# Design review: a minibinder against ribosomal protein L29

Target, 50S ribosomal protein L29 from Planctomycetota: MNLQSIPELENTRRKLSELEEAYTAAAERSFANAHIREATLTSLRELINQLKEEIARYEAHQPARREAARP

Starting binder, 86 residues: PMEVLKTLEEAKKELGEEVVEEFIEPAKIPVKAMDSPEEVFEFVERVSKKVEPEVKRLFEAAFGYAQLERGKDDPEFKREFLELIQ

This is the structural model for those sequences.
């Protein structure tokens, strides 16, 4: 999906942060079945990678990235 | 909705109730993060190619159920999901 606005970008960044927290929690969790651990981590990693790509694509054509030097 | 529940029950019989139930809550996380049921279906197809067939069956059951559960709090999502599975 291609992001088209700053609100969409910010929403996607929020989702990414939540997914990365979920991935970390799942990686530390004890699973009774190794296939479930793999299923959980693989699905989360795939979605995380998708959102990172969407963000990177949006930022690659946005001038605001060049101005992000402000604290 | 009956097809999703039937799929879930079939997965429980083949993989074990504990196995399927262990993934139900984790499966809700990706479903909650996406904007539409169509995105979920496309996502499931992509990840299913990267896993063993029994995990693919688990994905279909658990992500389908998670979409029903999300529909309880998101009427537009529910409407779109029901249209897709008809």
């Amino acid at each position: 999906m291609n992001l088209q606005s700053i609100p969409e970008l910010e929403n996607t960044r929020r989702k990414l942060s939540e997914l990365e927290e979920a991935y970390t929690a799942a990686a530390e969790r004890s699973f009774a079945n190794a296939h479930i651990r793999e299923a959980t981590l693989t699905s989360l990693r795939e979605l995380i990678n998708q959102l990172k790509e969407e963000i990177a694509r949006y930022e690659a054509h946005q001038p605001a990235r060049r101005e992000a030097a402000r604290p | 909705p009956m097809e999703v529940l039937k799929t879930l029950e079939e997965a429980k019989k083949e993989l074990g109730e504990e196995v399927v139930e262990e993934f139900i809550e984790p499966a809700k996380i990706p479903v909650k993060a996406m904007d539409s049921p169509e995105e979920v279906f496309e996502f499931v197809e992509r990840v299913s190619k990267k896993v063993e067939p029994e995990v693919k069956r688990l994905f279909e059951a658990a992500f389908g159920y998670a979409q029903l559960e999300r529909g309880k709090d998101d009427p537009e999502f529910k409407r779109e999901f029901l249209e897709l599975i008809q």

The site centred on the target's helical stretch from His35 to Gln50, where nonpolar Ile36, Ala39, Leu44 and Leu47 lay among polar Thr40, Ser43 and Glu46. It extended to the target's Arg29–Asn33 loop and to its helical residues between Lys15 and Ala22. The binder met this surface with helices 2, 3 and 4 and their connecting loops.

All structures were computer models, and all effects on binding were predicted from them, not measured. Each variant was made from the running best and compared with it.

## 1. F43Q

F43Q ranked worse than the starting design and was dropped. Phe43, on binder helix 3, had packed against target Ser43, Glu46 and Leu47, whereas the glutamine variant could not be placed reliably. A polar amide was probably a poor replacement for the ring's broad nonpolar surface.

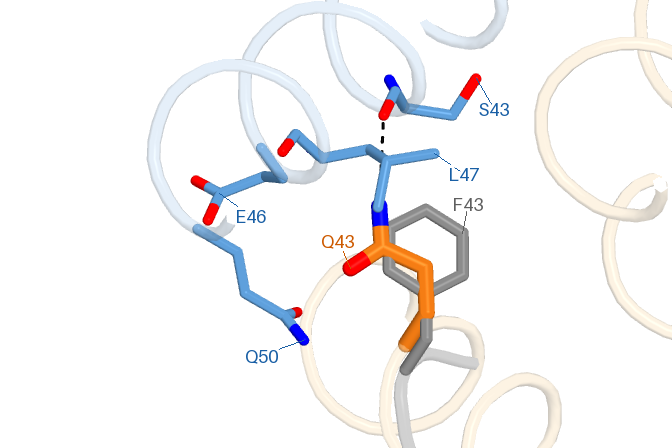
F43Q beside target Ser43, Glu46, Leu47 and Gln50, with the old side chain gray, the new one orange and target residues blue. These views use one predicted model apiece and draw its polar contacts as dashes; the description keeps to bonds found in a majority of the models.

## 2. E22F+A33E

E22F+A33E was predicted to be severely damaging and was discarded. On binder helix 2, Glu22 had hydrogen-bonded to the backbone of target Ala32 and Asn33, while Ala33 had rested against target Leu19. No dependable binding arrangement remained. Phenylalanine cannot make those side-chain bonds, and glutamate may have brought charge too near a leucine, but either change could have been responsible.

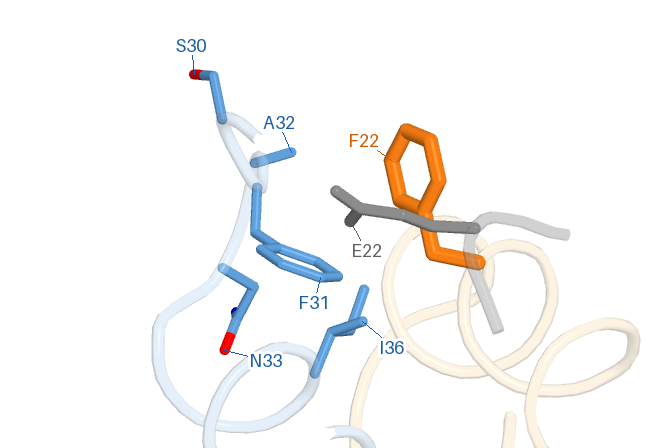
E22F with target Ser30, Phe31, Ala32, Asn33 and Ile36.

## 3. E38K

E38K ranked better and became the running best. Neither side chain at this helix 3 position held a steady contact with the target. Elsewhere, binder Val55 and Leu58 lost their packing against target Ala39 and Ile36, respectively. The contacts did not explain the gain.

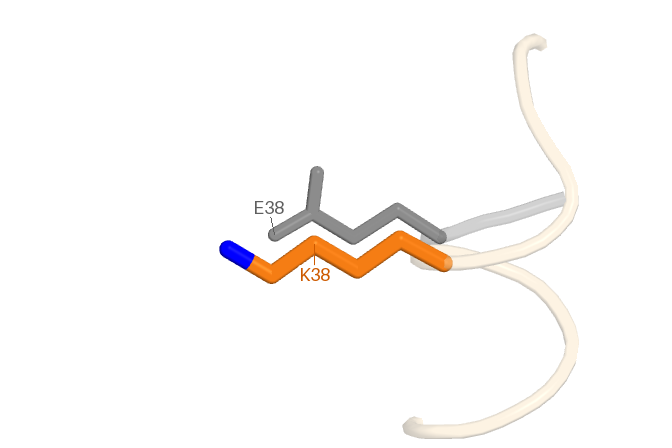
E38K, with no target residue near enough to be drawn.

## 4. V47T+E52F

V47T+E52F was predicted to be tolerated, with no clear gain, and was not kept. On helix 3, threonine retained valine's contact with target Glu46 but not with Ser43. In the following binder loop, Phe52 touched target Glu38 as well as the existing partner, His35. These shifts may have been unimportant or may have cancelled.

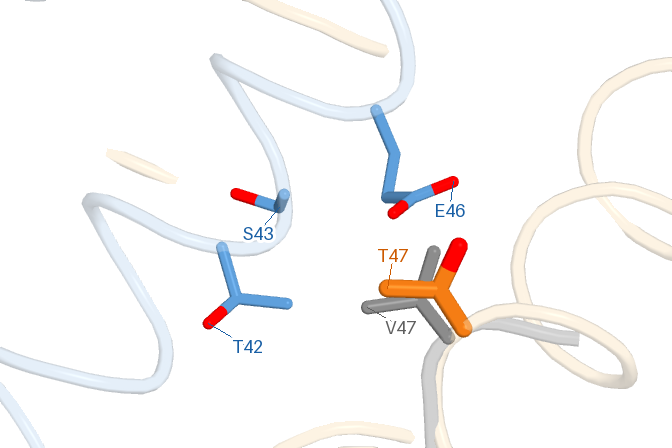
V47T with target Thr42, Ser43 and Glu46.

## 5. V19S+A33M

The predicted effect of V19S+A33M was positive, and both helix 2 substitutions were carried forward. Binder Met33 kept the backbone hydrogen bond to target Lys15 and extended its packing beyond Leu19 to Lys15, Glu18 and Leu47. Binder Lys32 gained a salt bridge to target Glu18. Binder Ser19 only grazed target Ile36, where valine had packed. Methionine's longer nonpolar reach was the likelier source of the gain, although it was not tested alone.

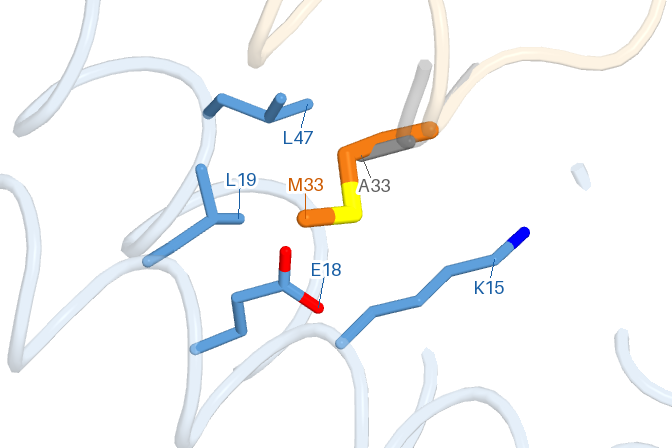
A33M with target Lys15, Glu18, Leu19 and Leu47.

## 6. F23S+E54N

F23S+E54N ranked far worse and was rejected. Phe23, on binder helix 2, had covered target Ile36 and Ala39, and binder loop residue Glu54 had hydrogen-bonded to target His35. The variant's placement was uncertain. Losing nonpolar bulk at position 23 was a plausible cause, though E54N could have contributed.

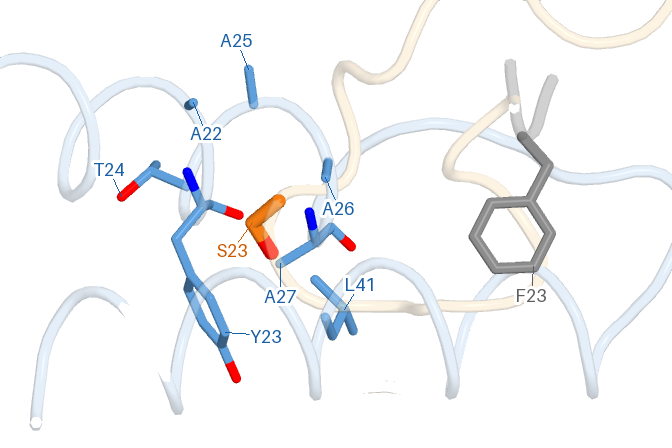
F23S, overlaid on the earlier design's pose, with target Ala22 through Ala27 and Leu41.

## 7. S19T+F23D

The predicted effect of S19T+F23D was strongly negative, so the running best stood. No convincing complex emerged. Binder Ser19 had made only marginal contact, so suspicion fell on Asp23, which put a charge where phenylalanine had met target Ile36 and Ala39. This agreed with variant 6, although neither isolated position 23.

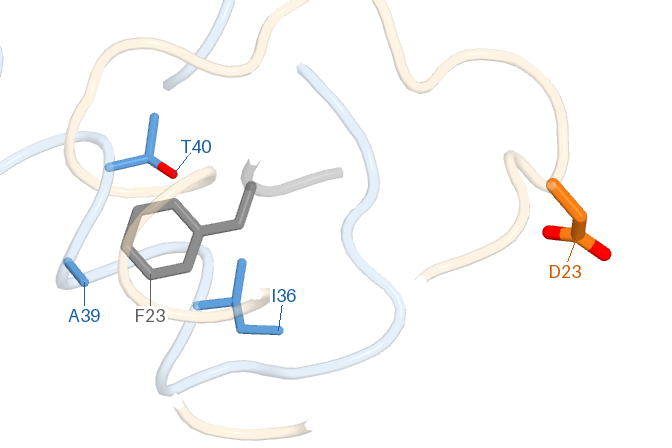
F23D, overlaid on the earlier design's pose, with target Ile36, Ala39 and Thr40.

## 8. F43K+R46L

F43K+R46L, both on helix 3, ranked far worse and was set aside. Binder Lys43 left target Ser43 and Glu46, packing against Leu47 and Gln50 and forming a salt bridge with Glu54. Binder Leu46 touched target Gln50 without arginine's hydrogen bond. Binder Met33 also lost its contact with target Leu47 and its backbone bond to Lys15. New polar contacts formed elsewhere, but apparently could not compensate for this rearrangement.

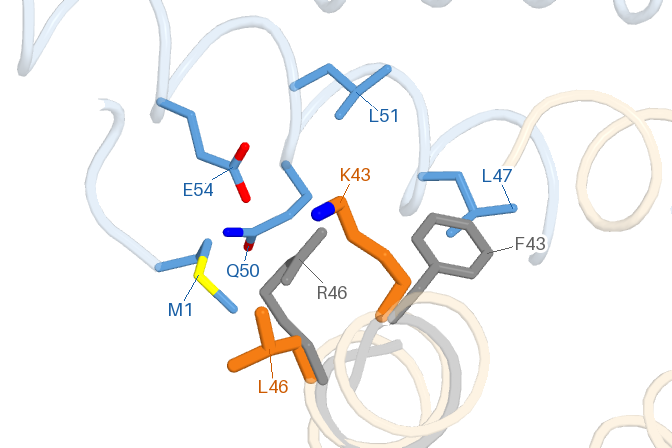
F43K+R46L, with the old binder overlaid on the new pose, beside target Met1, Leu47, Gln50, Leu51 and Glu54.

## 9. E22D

E22D ranked about level with the running best and was not adopted. The shorter acid stayed against target Phe31, but exchanged hydrogen bonds with target Arg29 and Ala32 for a salt bridge to Arg29. The target loop seemed to accommodate either acid.

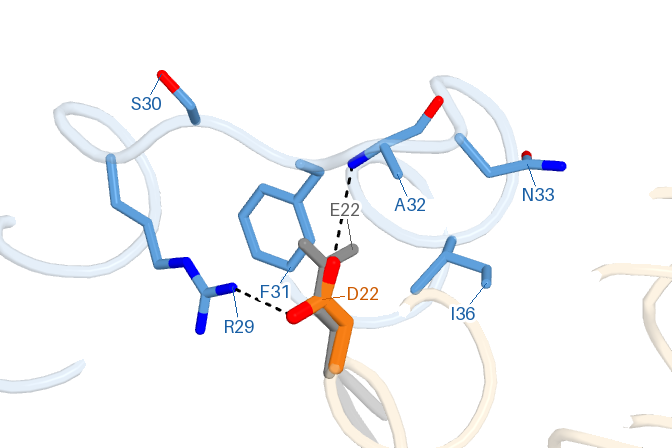
E22D with target Arg29 through Asn33 and Ile36.

## 10. F23P+P30Y

F23P+P30Y was predicted to be highly damaging and was discarded. Binder Pro23 kept contact with target Ile36 but lost Ala39, while binder Tyr30 kept target Leu47 but lost Leu44. A new proline may have distorted helix 2, or tyrosine may have been too bulky farther along it; the two effects were not separated.

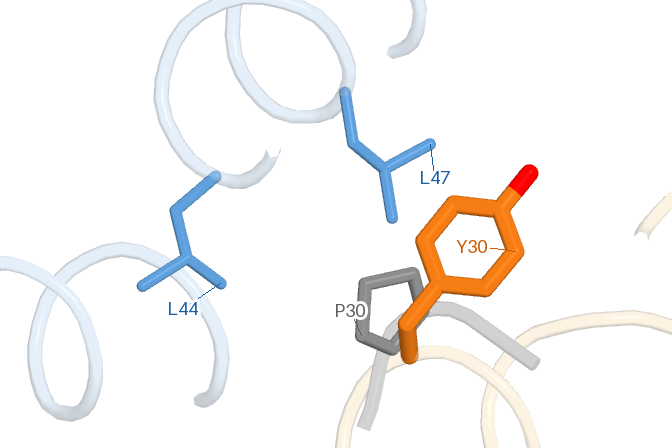
P30Y with target Leu44 and Leu47.

## 11. F23M+F59N

F23M+F59N was predicted to be advantageous and became the running best. Binder Met23 preserved nonpolar contact with target Ile36, though not Ala39. On helix 4, Asn59 hydrogen-bonded to target Ser43, where phenylalanine had packed, and touched Ala39. Binder Val51 and Phe63 gained contacts with target Thr42 and Ser43, respectively. This comparison alone could not show which substitution helped.

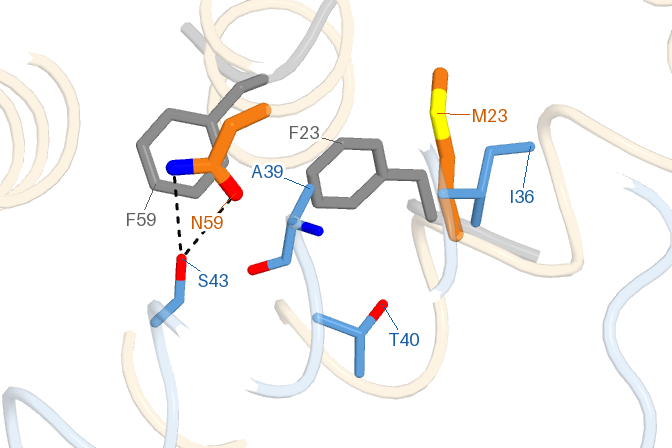
F23M+F59N with target Ile36, Ala39, Thr40 and Ser43.

## 12. K32R+F63M

The predicted effect of K32R+F63M was neutral, and neither substitution was retained. Binder Arg32 only brushed target Glu18, lysine's salt-bridge partner, and Met63 on helix 4 scarcely reached target Ser43, where the ring had packed. Both original contacts therefore appeared dispensable.

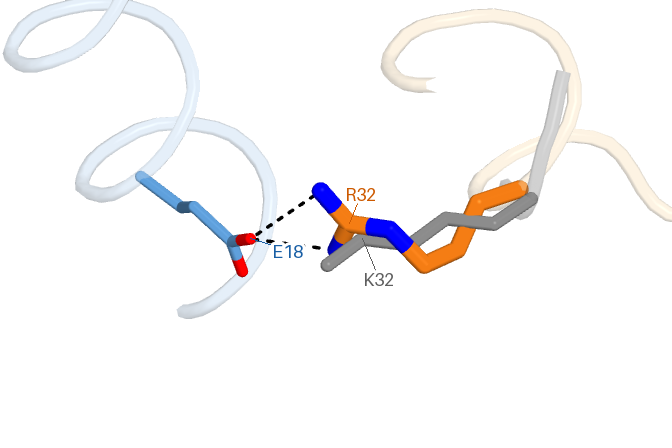
K32R with target Glu18.

## 13. N59F

N59F ranked better and was carried forward. Restoring phenylalanine replaced the hydrogen bond to target Ser43 with packing. Binder Met23 now reached target Ala39, and binder Asp35 formed a salt bridge with target Lys15. A ring apparently suited this position better than a small amide. The design now differed from variant 5 only by F23M, which identified Met23 as the helpful part of variant 11.

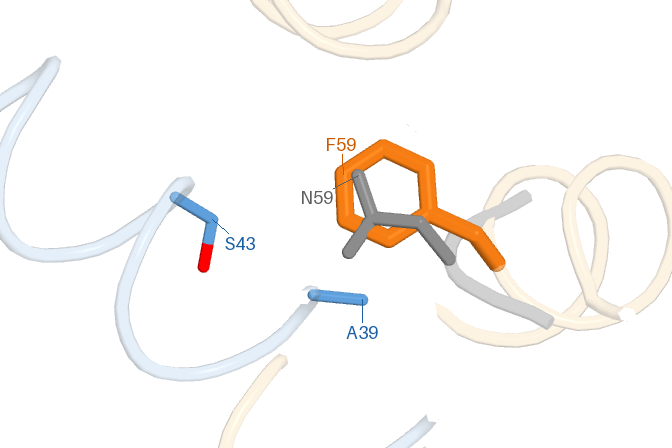
N59F with target Ala39 and Ser43.

## 14. P26G+E52K

P26G+E52K was predicted to be tolerated but did not displace the running best. Gly26, on helix 2, gave up most of proline's contact with target Thr40, while binder Lys52 stayed against target His35. Glutamate, phenylalanine and lysine had all made that contact, suggesting little chemical preference at position 52.

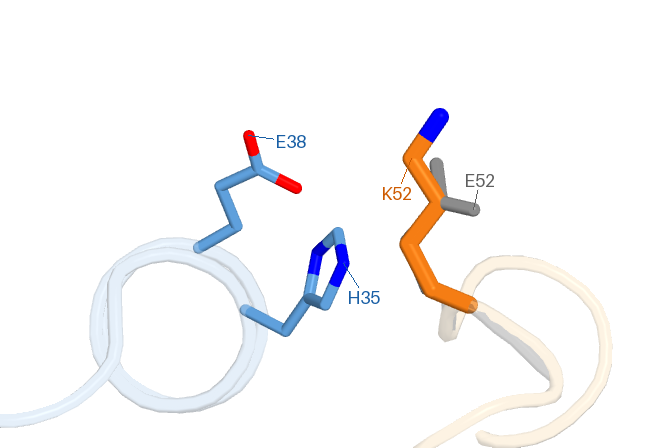
E52K with target His35 and Glu38.

## 15. F59W

F59W ranked about the same, so binder Phe59 stayed. Tryptophan hydrogen-bonded to target Ser43, but binder Val47, Lys50 and Val51 lost some packing while polar contacts formed elsewhere. The larger ring seemed to fit without a net benefit.

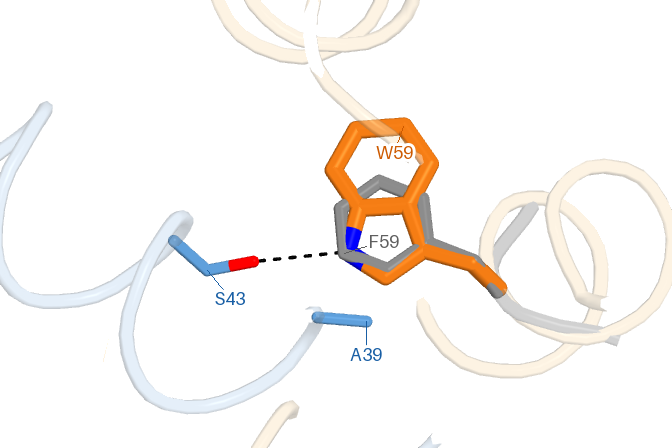
F59W with target Ala39 and Ser43.

## 16. P1S+P30L

P1S+P30L was predicted to be advantageous and became the running best. Binder position 1 had no lasting target contact before or after. Binder Leu30 packed against target Ser43, Leu44 and Leu47, where proline had reached only Leu44, and binder Glu25 gained a salt bridge to target Arg29. Leucine probably filled this nonpolar patch better and may have steadied helix 2, but it was not tested alone.

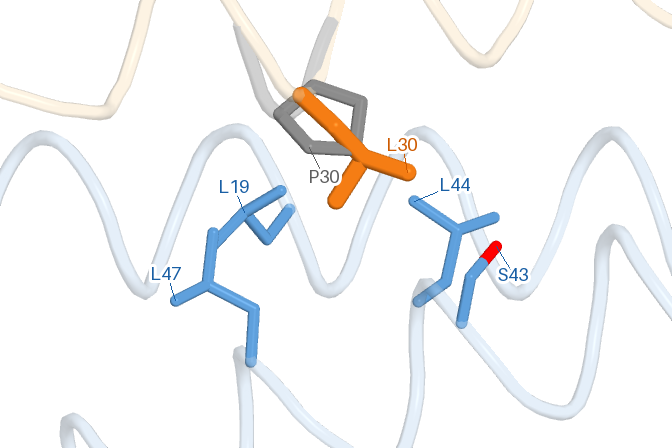
P30L with target Leu19, Ser43, Leu44 and Leu47.

## 17. K50M

K50M had an essentially neutral predicted effect and was not kept. On helix 3, methionine preserved the contact with target Thr42 and packed against Glu46 in place of lysine's salt bridge. The charge thus seemed optional, perhaps because binder Arg46 also paired with that glutamate.

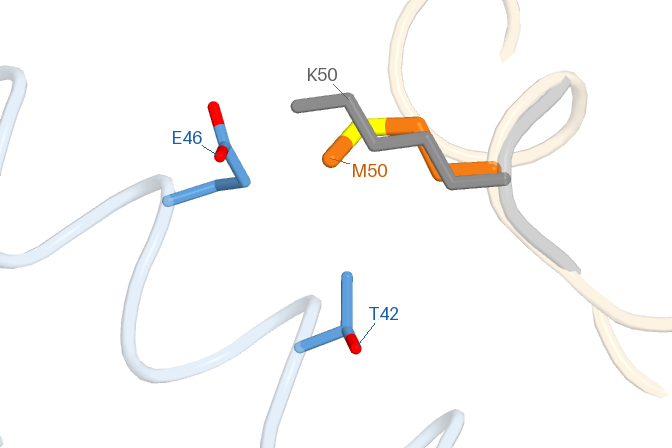
K50M with target Thr42 and Glu46.

## The overall best and what the target favors

Variant 16 was the overall best. It carried P1S+V19S+F23M+P30L+A33M+E38K, ranked far better than the start and had a confidently predicted interface.

Final sequence: SMEVLKTLEEAKKELGEESVEEMIEPAKILVKMMDSPKEVFEFVERVSKKVEPEVKRLFEAAFGYAQLERGKDDPEFKREFLELIQ

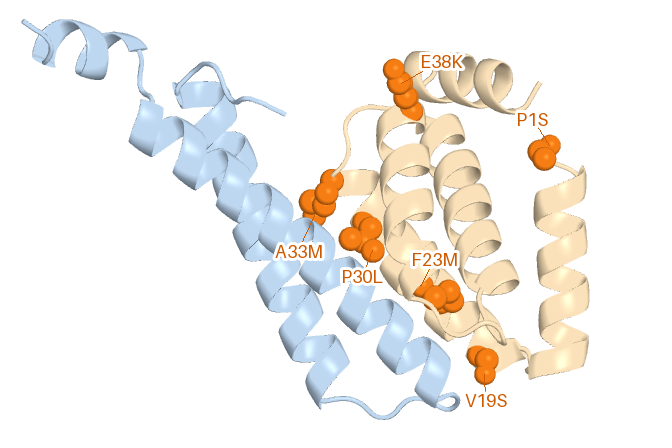
The final complex, with the target pale blue, the binder pale orange and side chains that differ from the start as orange spheres.

The predictions favored sizeable aliphatic side chains along binder helix 2: Met23 against target Ile36, Leu30 against target Leu44 and Leu47, and Met33 against target Leu19 and Leu47. Of these, only Met23 had its benefit isolated. They also favored aromatic rings beside target Ser43, with phenylalanine at binder position 43 and phenylalanine or tryptophan at 59.

At the edges, either acid served at binder position 22, while salt bridges from positions 32 and 50 appeared optional. Binder Lys38 was preferred for reasons the contacts did not reveal.

The predictions argued against polar replacements for binder Phe43 and against asparagine at 59. On the weaker evidence of paired substitutions, they also disfavored serine, aspartate or proline at 23, phenylalanine at 22, tyrosine at 30 and glutamate at 33. Overall, they favored keeping the target's nonpolar patches covered over trading that packing for new polar bonds.